# Tuning a minibinder against a bacterial GIY-YIG protein

The target was a bacterial GIY-YIG domain-containing protein, or possibly one domain of it: MYYVYILRCSDDSFYVGSTEHLQARVHAHNSGRGATYTFKRRPVRLMYAEAFETETQAIKRERQLKRWSAAKKQSLLDGDIETLRRLSKRRAQLCDLKASSG

The starting design was a 64-residue minibinder: QSLNEFLDEEMEKMKREAARRSKSGGPLSFTLRYRDPNTDVIFRAEGKSPAEALREMRSLIEEF

The two are predicted to dock like this:
Amino acid sequence: MYYVYILRCSDDSFYVGSTEHLQARVHAHNSGRGATYTFKRRPVRLMYAEAFETETQAIKRERQLKRWSAAKKQSLLDGDIETLRRLSKRRAQLCDLKASSG
Amino acid sequence: QSLNEFLDEEMEKMKREAARRSKSGGPLSFTLRYRDPNTDVIFRAEGKSPAEALREMRSLIEEF
């Protein structure tokens, strides 16, 4: 099994990663053997995890979640699908407004 | 609600949904979302069948 996860860092930022060993990876982050980003922002807390049968599925999901704003990640954690959908639409509308209105 | 009680209830819901969708044809996807009351961690699993989704959820929680 492959896992994609979201950590909450000490500065309230989010970190997204993937692993085959969820508990060990979270422990590595908190012990300074994780990533530079989380090392500087310890302690970190696991907030969310998803399971996948293949590494390819997990990598694809990890990349998707890394592109999400903090607001979208928070909506996912809260289970607020309507807010998540609205935030995705707003980003697309903002890009259109920048192109047309300046 | 304990994990086993959650999974038992969700399995029955997914079985009823699978029976309903089999009349329509098309691919099935089953999603479980569980908030662990002890850690507040959110676990999400998805499978092509109720059994697969349940198996993935158990693996997630047992891994953690």

Every structure and binding effect described here was predicted by computer, not measured.

The site centered on an exposed target strand. The binder's second strand ran alongside it, with Ile42 and Arg44 making backbone hydrogen bonds to target Met47, Ala49 and Ala51. The binder's second helix and tail covered target Met1, Tyr3, Leu22, Leu46 and Ala49, close to Glu53. From the first strand, binder Arg33 reached the backbone of a target helix at Leu76 and Leu77.

A script chose the substitutions. Each mutant was built from and compared with the incumbent, the best design up to that point.

## 1. Leu60→Val/Glu63→Ser

In the binder's second helix, Leu60 rested against target Tyr3 and Ala49, while Glu63 touched Tyr3 and hydrogen-bonded to the backbone of target Leu22.

The mutant outperformed the starting design in silico and became the incumbent. Val60 added target Ala51 to its contacts, and Ser63 stayed on Tyr3 while trading the Leu22 bond for a backbone-to-backbone bond with target Gln23. Smaller side chains may have let the helix settle closer, though neither substitution was tested alone.

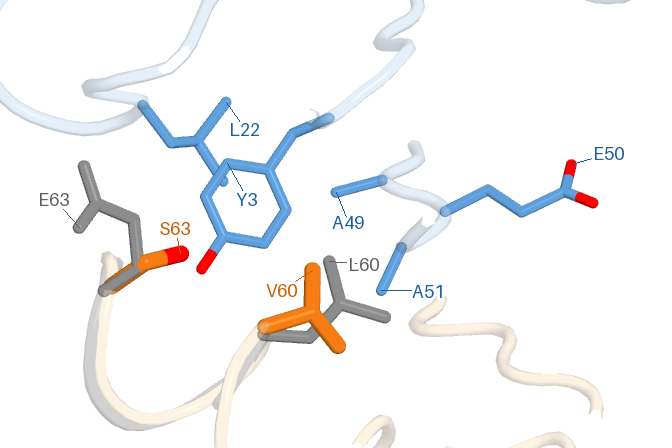
Leu60→Val/Glu63→Ser near target Tyr3, Leu22, Ala49 and Ala51 (blue), with old side chains in gray, new ones in orange and the old binder laid onto the new pose. Only one of the repeated predictions is pictured each time, with dashes for its possible hydrogen bonds; the text counts only contacts that most of the models share.

## 2. Pro27→Thr/Phe30→Val/Ile42→Met

Binder Pro27, in a loop, and Phe30, in the first strand, had no lasting target contacts. The side chain of Ile42 lay on target Tyr48.

This combination ranked worse. Met42 also reached target Leu76 and Leu77, but the binder shifted, losing the bond from Arg33 to target Leu76 and the contact of Phe64 with target Leu22. The substitutions outside the interface may have disturbed the fold supporting it.

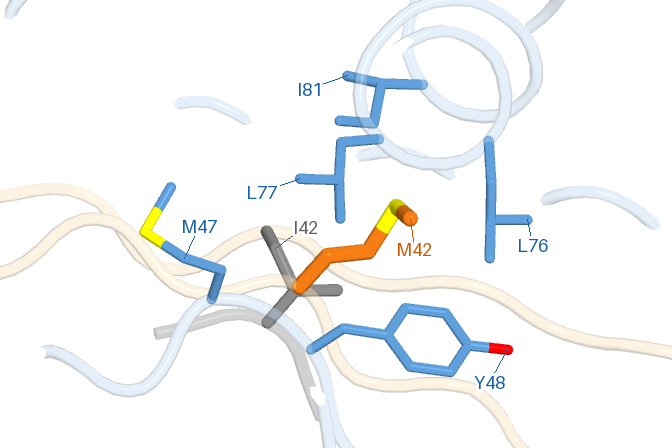
Ile42→Met beside target Met47, Tyr48, Leu76 and Leu77.

## 3. Arg21→Ala

Arg21 sat in the binder's first helix and made no consistent contact with the target.

The ranking hardly moved, and the incumbent stayed. Alanine made no contact either, suggesting that this side chain mattered little to the interface.

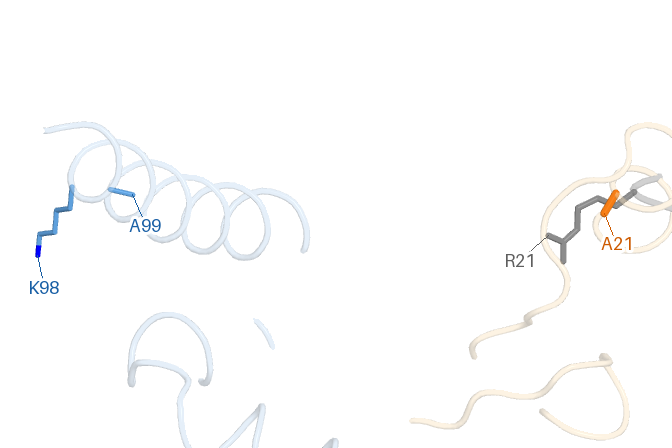
Arg21→Ala, shown with target Lys98 and Ala99.

## 4. Glu56→Met

Glu56, in the binder's second helix, held its negative charge close to that of target Glu53.

The mutant was expected to be a stronger binder and was carried forward. Met56 nestled against target Met1, Ala51, Phe52 and Glu53. Nearby, binder Ser59 gained contact with target Met1, and binder Val60 with target Glu50. The substitution probably both relieved repulsion and filled the patch with a flexible, nonpolar chain.

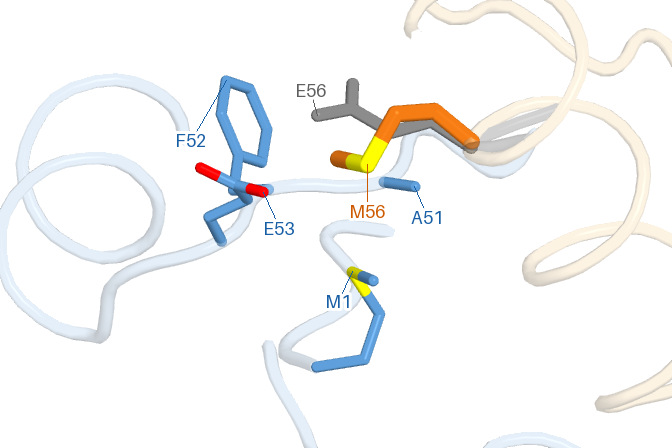
Glu56→Met among target Met1, Ala51, Phe52 and Glu53.

## 5. Arg33→Thr/Ile42→Met/Glu52→Gly

Binder Arg33 hydrogen-bonded to target Leu76 and Leu77, Ile42 touched target Tyr48, and Glu52, in the second helix, sat near the like-charged target Glu53.

The result was roughly a tie, so nothing was kept. Thr33 and Gly52 had no steady partners, while Met42 preserved the strand pairing and added target Leu77. Either the Arg33 bonds were dispensable, or gains and losses canceled.

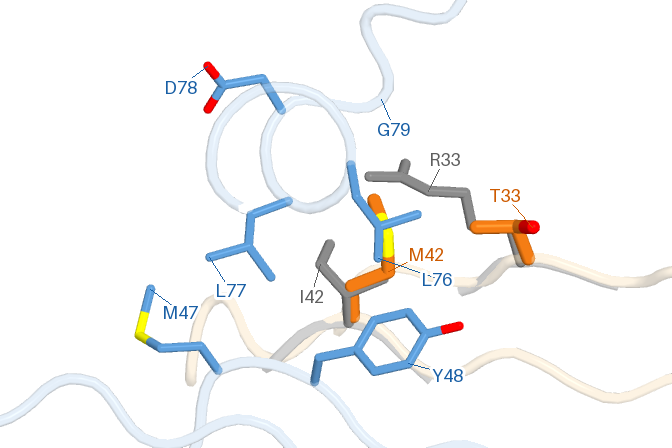
Arg33→Thr/Ile42→Met near target Tyr48, Leu76 and Leu77.

## 6. Ile42→Arg/Phe43→Arg

These neighbors in the binder's second strand covered target Tyr48 and Ala49, respectively.

The pair underperformed in silico by a wide margin. Arg42 kept the strand pairing but left Tyr48 for target Leu77, and Arg43 only grazed Ala49. Binder Arg33 also lost its bonds to the target helix. Placing charges on largely nonpolar surface was probably costly, although the cost could not be divided between the two.

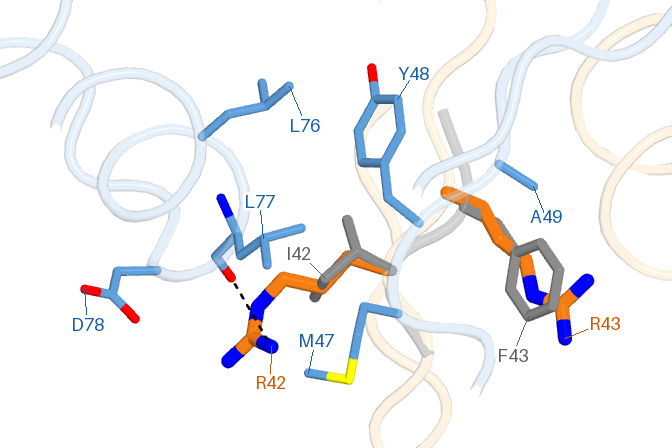
Ile42→Arg/Phe43→Arg with target Tyr48, Ala49 and Leu77.

## 7. Val41→Leu/Met56→Ile/Phe64→Met

Val41, in the binder's second strand, touched target Leu46, and the terminal Phe64 lay against target Leu22 and Leu46. Met56 occupied the patch around target Phe52.

A weaker binder was predicted. Leu41 spread onto target Met47 and Tyr48, and Met64 kept the old contacts, but Ile56 missed Phe52. Binder Ser59, Val60 and Ser63 also gave up interactions with target Tyr3, Glu50 and Gln23, respectively, suggesting a less snugly seated helix.

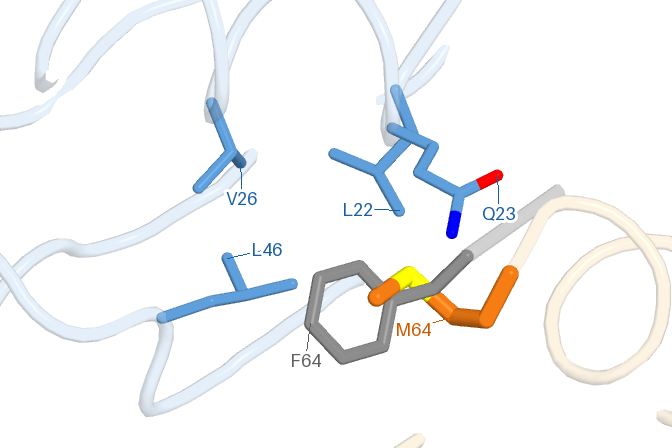
Phe64→Met beside target Leu22, Gln23, Val26 and Leu46.

## 8. Ile42→Val

Binder Ile42 paired through its backbone with target Met47 and Ala49 and leaned on Tyr48.

Valine ranked about level and was not adopted. It made the same contacts, although binder Arg33 lost its bond to target Leu76. A smaller branched, nonpolar side chain was apparently enough here.

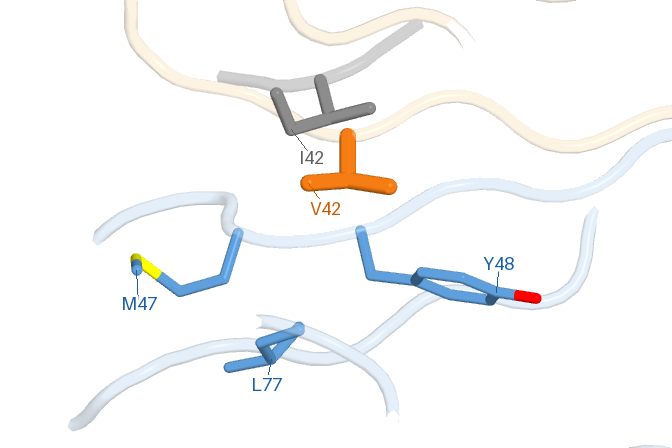
Ile42→Val next to target Met47, Tyr48 and Leu77.

## 9. Ser63→Asn

Near the end of the binder's second helix, Ser63 touched target Tyr3 and shared a backbone hydrogen bond with target Gln23.

Asparagine underperformed in silico. It kept Tyr3 but bonded to the backbone of target Leu22 instead of Gln23, as the original glutamate had, and binder Val60 lost target Glu50. Both larger residues may have held the helix in a less favorable position than serine did.

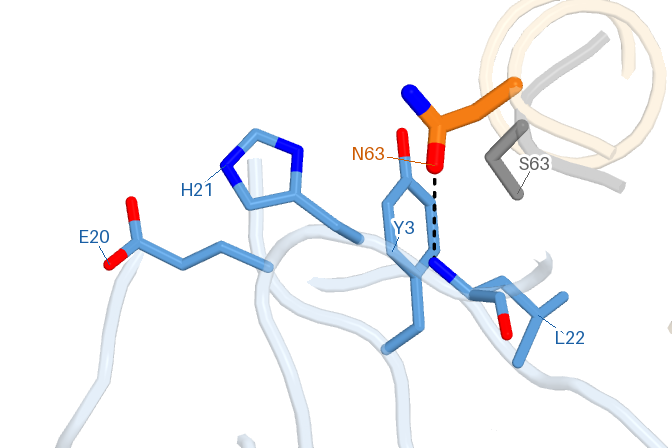
Ser63→Asn near target Tyr3, Glu20, His21 and Leu22.

## 10. Asp40→Ser/Phe43→Ile

In the binder's second strand, Asp40 only brushed target Arg45 and Met47, while Phe43 covered target Ala49.

This mutant ranked far worse. Ser40 remained peripheral, Ile43 scarcely reached Ala49, and the binder moved, with losses that included Arg44's contact with target Tyr48. As in mutant 6, a large drop accompanied removal of the ring, which may be needed to fill the space over a small alanine. Neither mutant isolated that substitution.

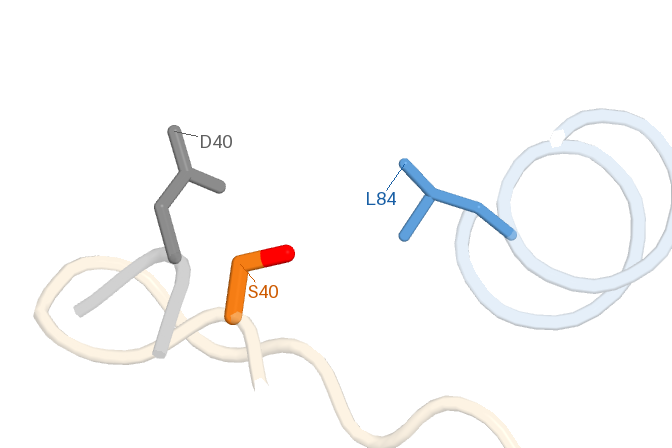
Asp40→Ser with target Leu84, the old binder laid onto the new pose.

## 11. Arg33→His/Phe43→Tyr

Binder Arg33 bonded to the backbone of target Leu76 and Leu77, and Phe43 sat over target Ala49.

Predicted binding was about the same, leaving the incumbent in place. The pose shifted and His33 let go of the target, but Tyr43 still covered Ala49. This supported the idea that the aromatic ring mattered more than the Arg33 bonds.

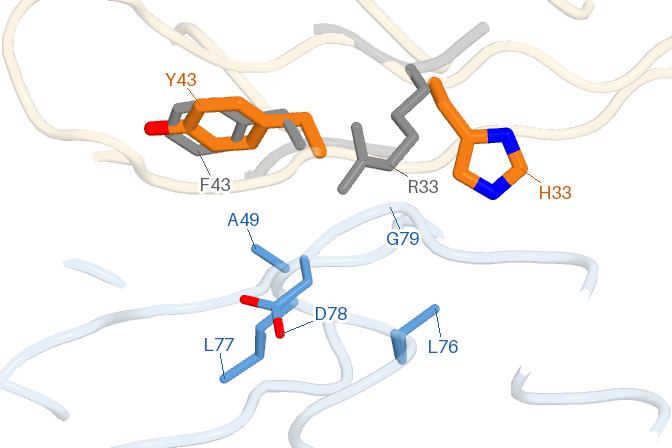
Arg33→His/Phe43→Tyr with target Ala49, Leu76 and Leu77.

## 12. Arg44→His/Ser59→Leu

Binder Arg44 paired with target Ala49 and Ala51, lay along Tyr48 and formed a salt bridge with Glu50, despite the nearby target Arg61. Ser59, in the second helix, touched target Met1 and hydrogen-bonded to Tyr3.

The mutant was expected to bind more weakly. His44 hydrogen-bonded to Tyr48 and Glu50 but lost the salt bridge and the backbone bond to Ala51. Leu59 kept only Met1. Shortened strand pairing and the missing charge were plausible causes.

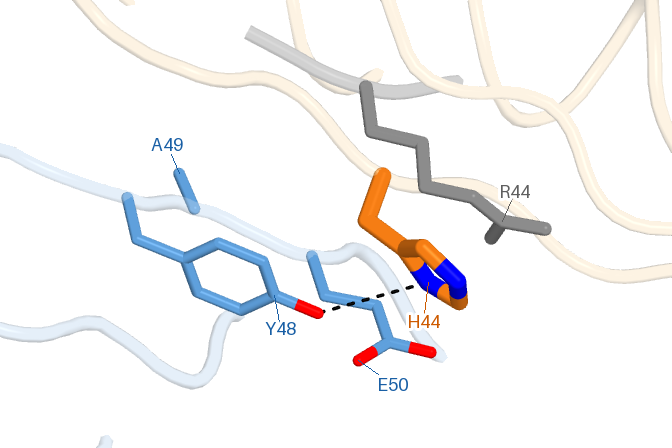
Arg44→His against target Tyr48, Ala49 and Glu50.

## 13. Asp40→Asn/Arg44→Lys/Ser59→Phe

Binder Asp40 lay at the fringe of the site, Arg44 formed the salt bridge to target Glu50, and Ser59 met target Met1 and Tyr3.

This mutant roughly matched the incumbent in silico and was set aside. Asn40 stayed marginal. Lys44 lacked the salt bridge but retained the charge, packing and full strand pairing. Phe59 lost the Tyr3 bond just as leucine had, which pointed to histidine as the likelier problem in mutant 12.

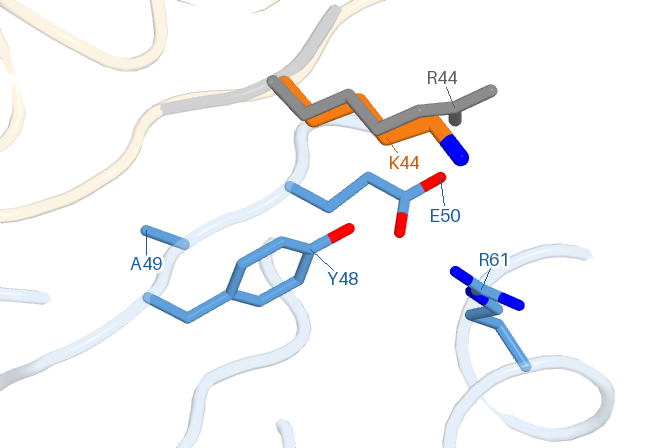
Arg44→Lys near target Tyr48, Glu50 and Arg61.

## 14. Ser59→Thr

Binder Ser59 rested on target Met1 and hydrogen-bonded to target Tyr3.

There was no clear change in rank, and serine stayed. Threonine packed against both residues without the hydrogen bond, further suggesting that this bond was optional.

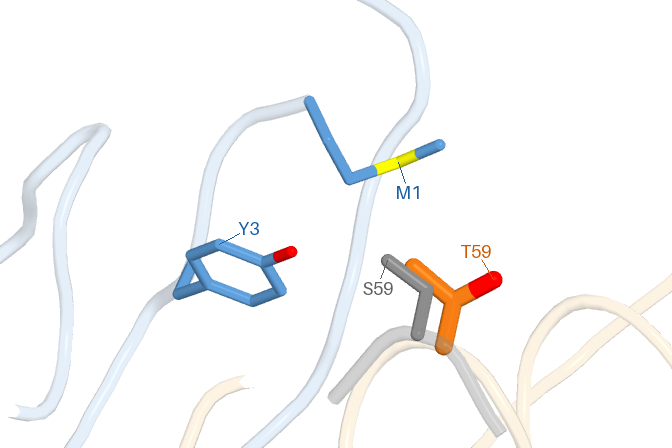
Ser59→Thr beside target Met1 and Tyr3.

## 15. Ile42→Thr/Glu62→Asp

Binder Ile42 lay on target Tyr48 in the middle of the paired strand. Glu62, in the second helix, had no regular target partner.

A far weaker binder was predicted, and it could not be placed reliably on the target, so there were no new contacts to interpret. Since the similarly shaped valine was tolerated, threonine's polar hydroxyl was one suspect. Aspartate, a poor helix former, was another.

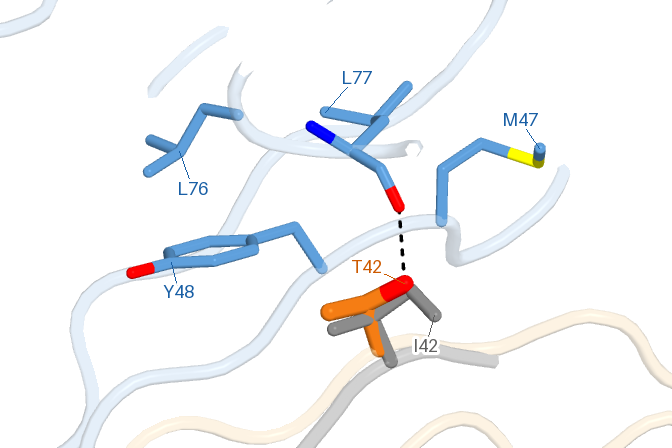
Ile42→Thr, shown with target Met47, Tyr48, Leu76 and Leu77.

## 16. Arg33→Leu/Met56→Gln

Binder Arg33 reached target Leu76 and Leu77, while Met56 contacted target Met1, Ala51, Phe52 and Glu53.

Together the substitutions ranked worse. The binder shifted, Leu33 made no lasting contact, and Gln56 merely skimmed its patch, missing Phe52. Because other mutants had tolerated losing Arg33, the polar glutamine was the more likely cause.

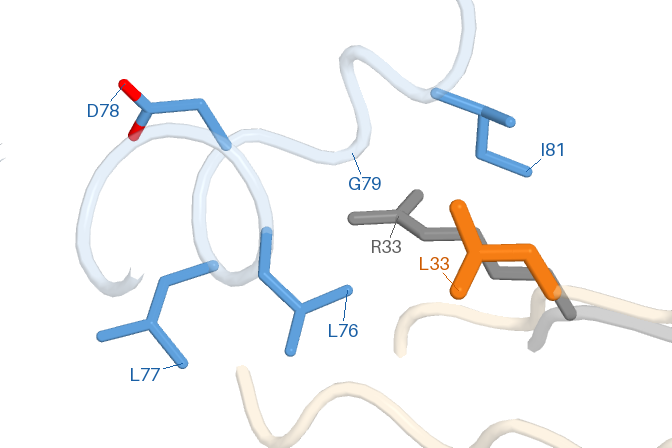
Arg33→Leu near target Leu76, Leu77, Asp78 and Gly79.

## 17. Lys13→Arg/Ile42→Val/Ile61→Ala

Lys13 and Ile61, in the binder's first and second helices, had no steady target contacts. Ile42 paired with the target strand and touched its Tyr48.

This mutant outperformed the incumbent in silico and replaced it. Val42 reproduced isoleucine's contacts, and Arg13 and Ala61 stayed off the target, so the contacts did not explain the gain. Valine alone had been neutral, hinting that the other substitutions, or the combination, acted through the binder's own fold.

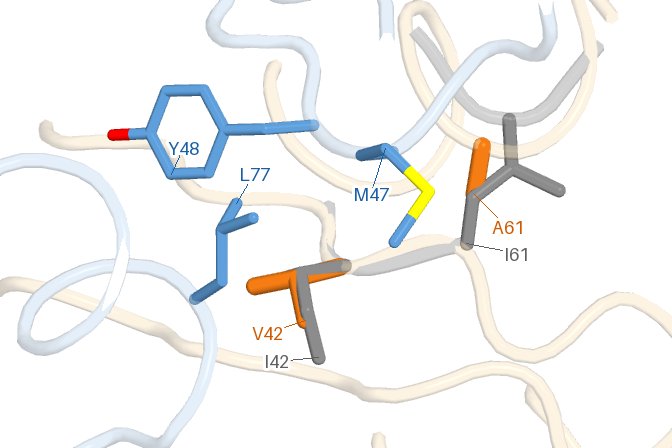
Ile42→Val/Ile61→Ala with target Met47, Tyr48 and Leu77.

## 18. Val41→Ile/Arg44→Trp/Met56→Phe

Binder Val41 touched target Leu46, Arg44 engaged target Tyr48 and Glu50, and Met56 filled the patch around target Ala51 and Phe52.

The combination ranked worse and was dropped. Ile41 kept Leu46, and Trp44 kept the packing and strand pairing but not the salt bridge. Phe56 lost Ala51 and Phe52, and a salt bridge from binder Arg55 to target Glu53 disappeared. Rigid rings may have fitted these positions less well than flexible chains.

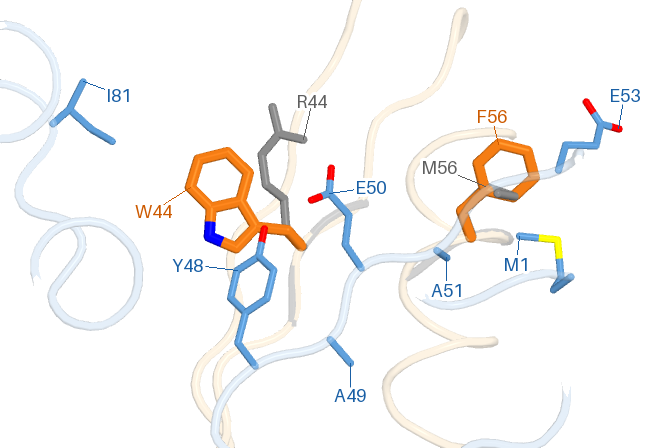
Arg44→Trp/Met56→Phe among target Met1, Tyr48, Glu50, Ala51 and Glu53.

## The final design

Mutant 17 was the best overall: QSLNEFLDEEMERMKREAARRSKSGGPLSFTLRYRDPNTDVVFRAEGKSPAEALRMMRSVAESF

It carried Lys13→Arg/Ile42→Val/Glu56→Met/Leu60→Val/Ile61→Ala/Glu63→Ser, ranked far better than the starting design and had a confidently predicted interface.

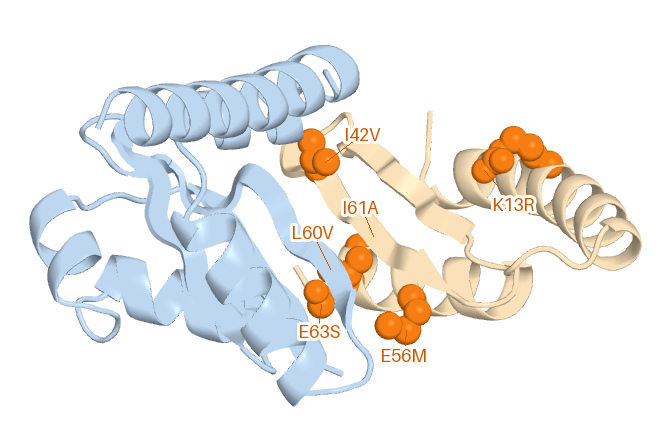
The final complex, with the target in pale blue, the binder in pale orange and side chains that differ from the start as orange spheres.

## What this target wants from a binder

The predictions favored a binder strand paired with target Met47, Ala49 and Ala51. Along it, they preferred a nonpolar residue such as valine or isoleucine at binder position 42, against target Tyr48, and an aromatic ring at 43, over target Ala49. At 44 they favored a long, positive side chain beside target Glu50.

On the binder's second helix, the clearest gain from a single substitution was methionine at 56, the only residue tried there that reached target Phe52. Valine at 60 and serine at 63 were favored as a pair, both against target Tyr3. Binder positions 33 and 59 appeared more forgiving, despite their hydrogen bonds.

The predictions argued against glutamate at binder position 56 and asparagine at 63. With less certainty, because the substitutions came in groups, they also disfavored isoleucine, glutamine or phenylalanine at 56 and rings at 44. The steepest drops came in mutants that made position 42 polar or removed the ring at 43.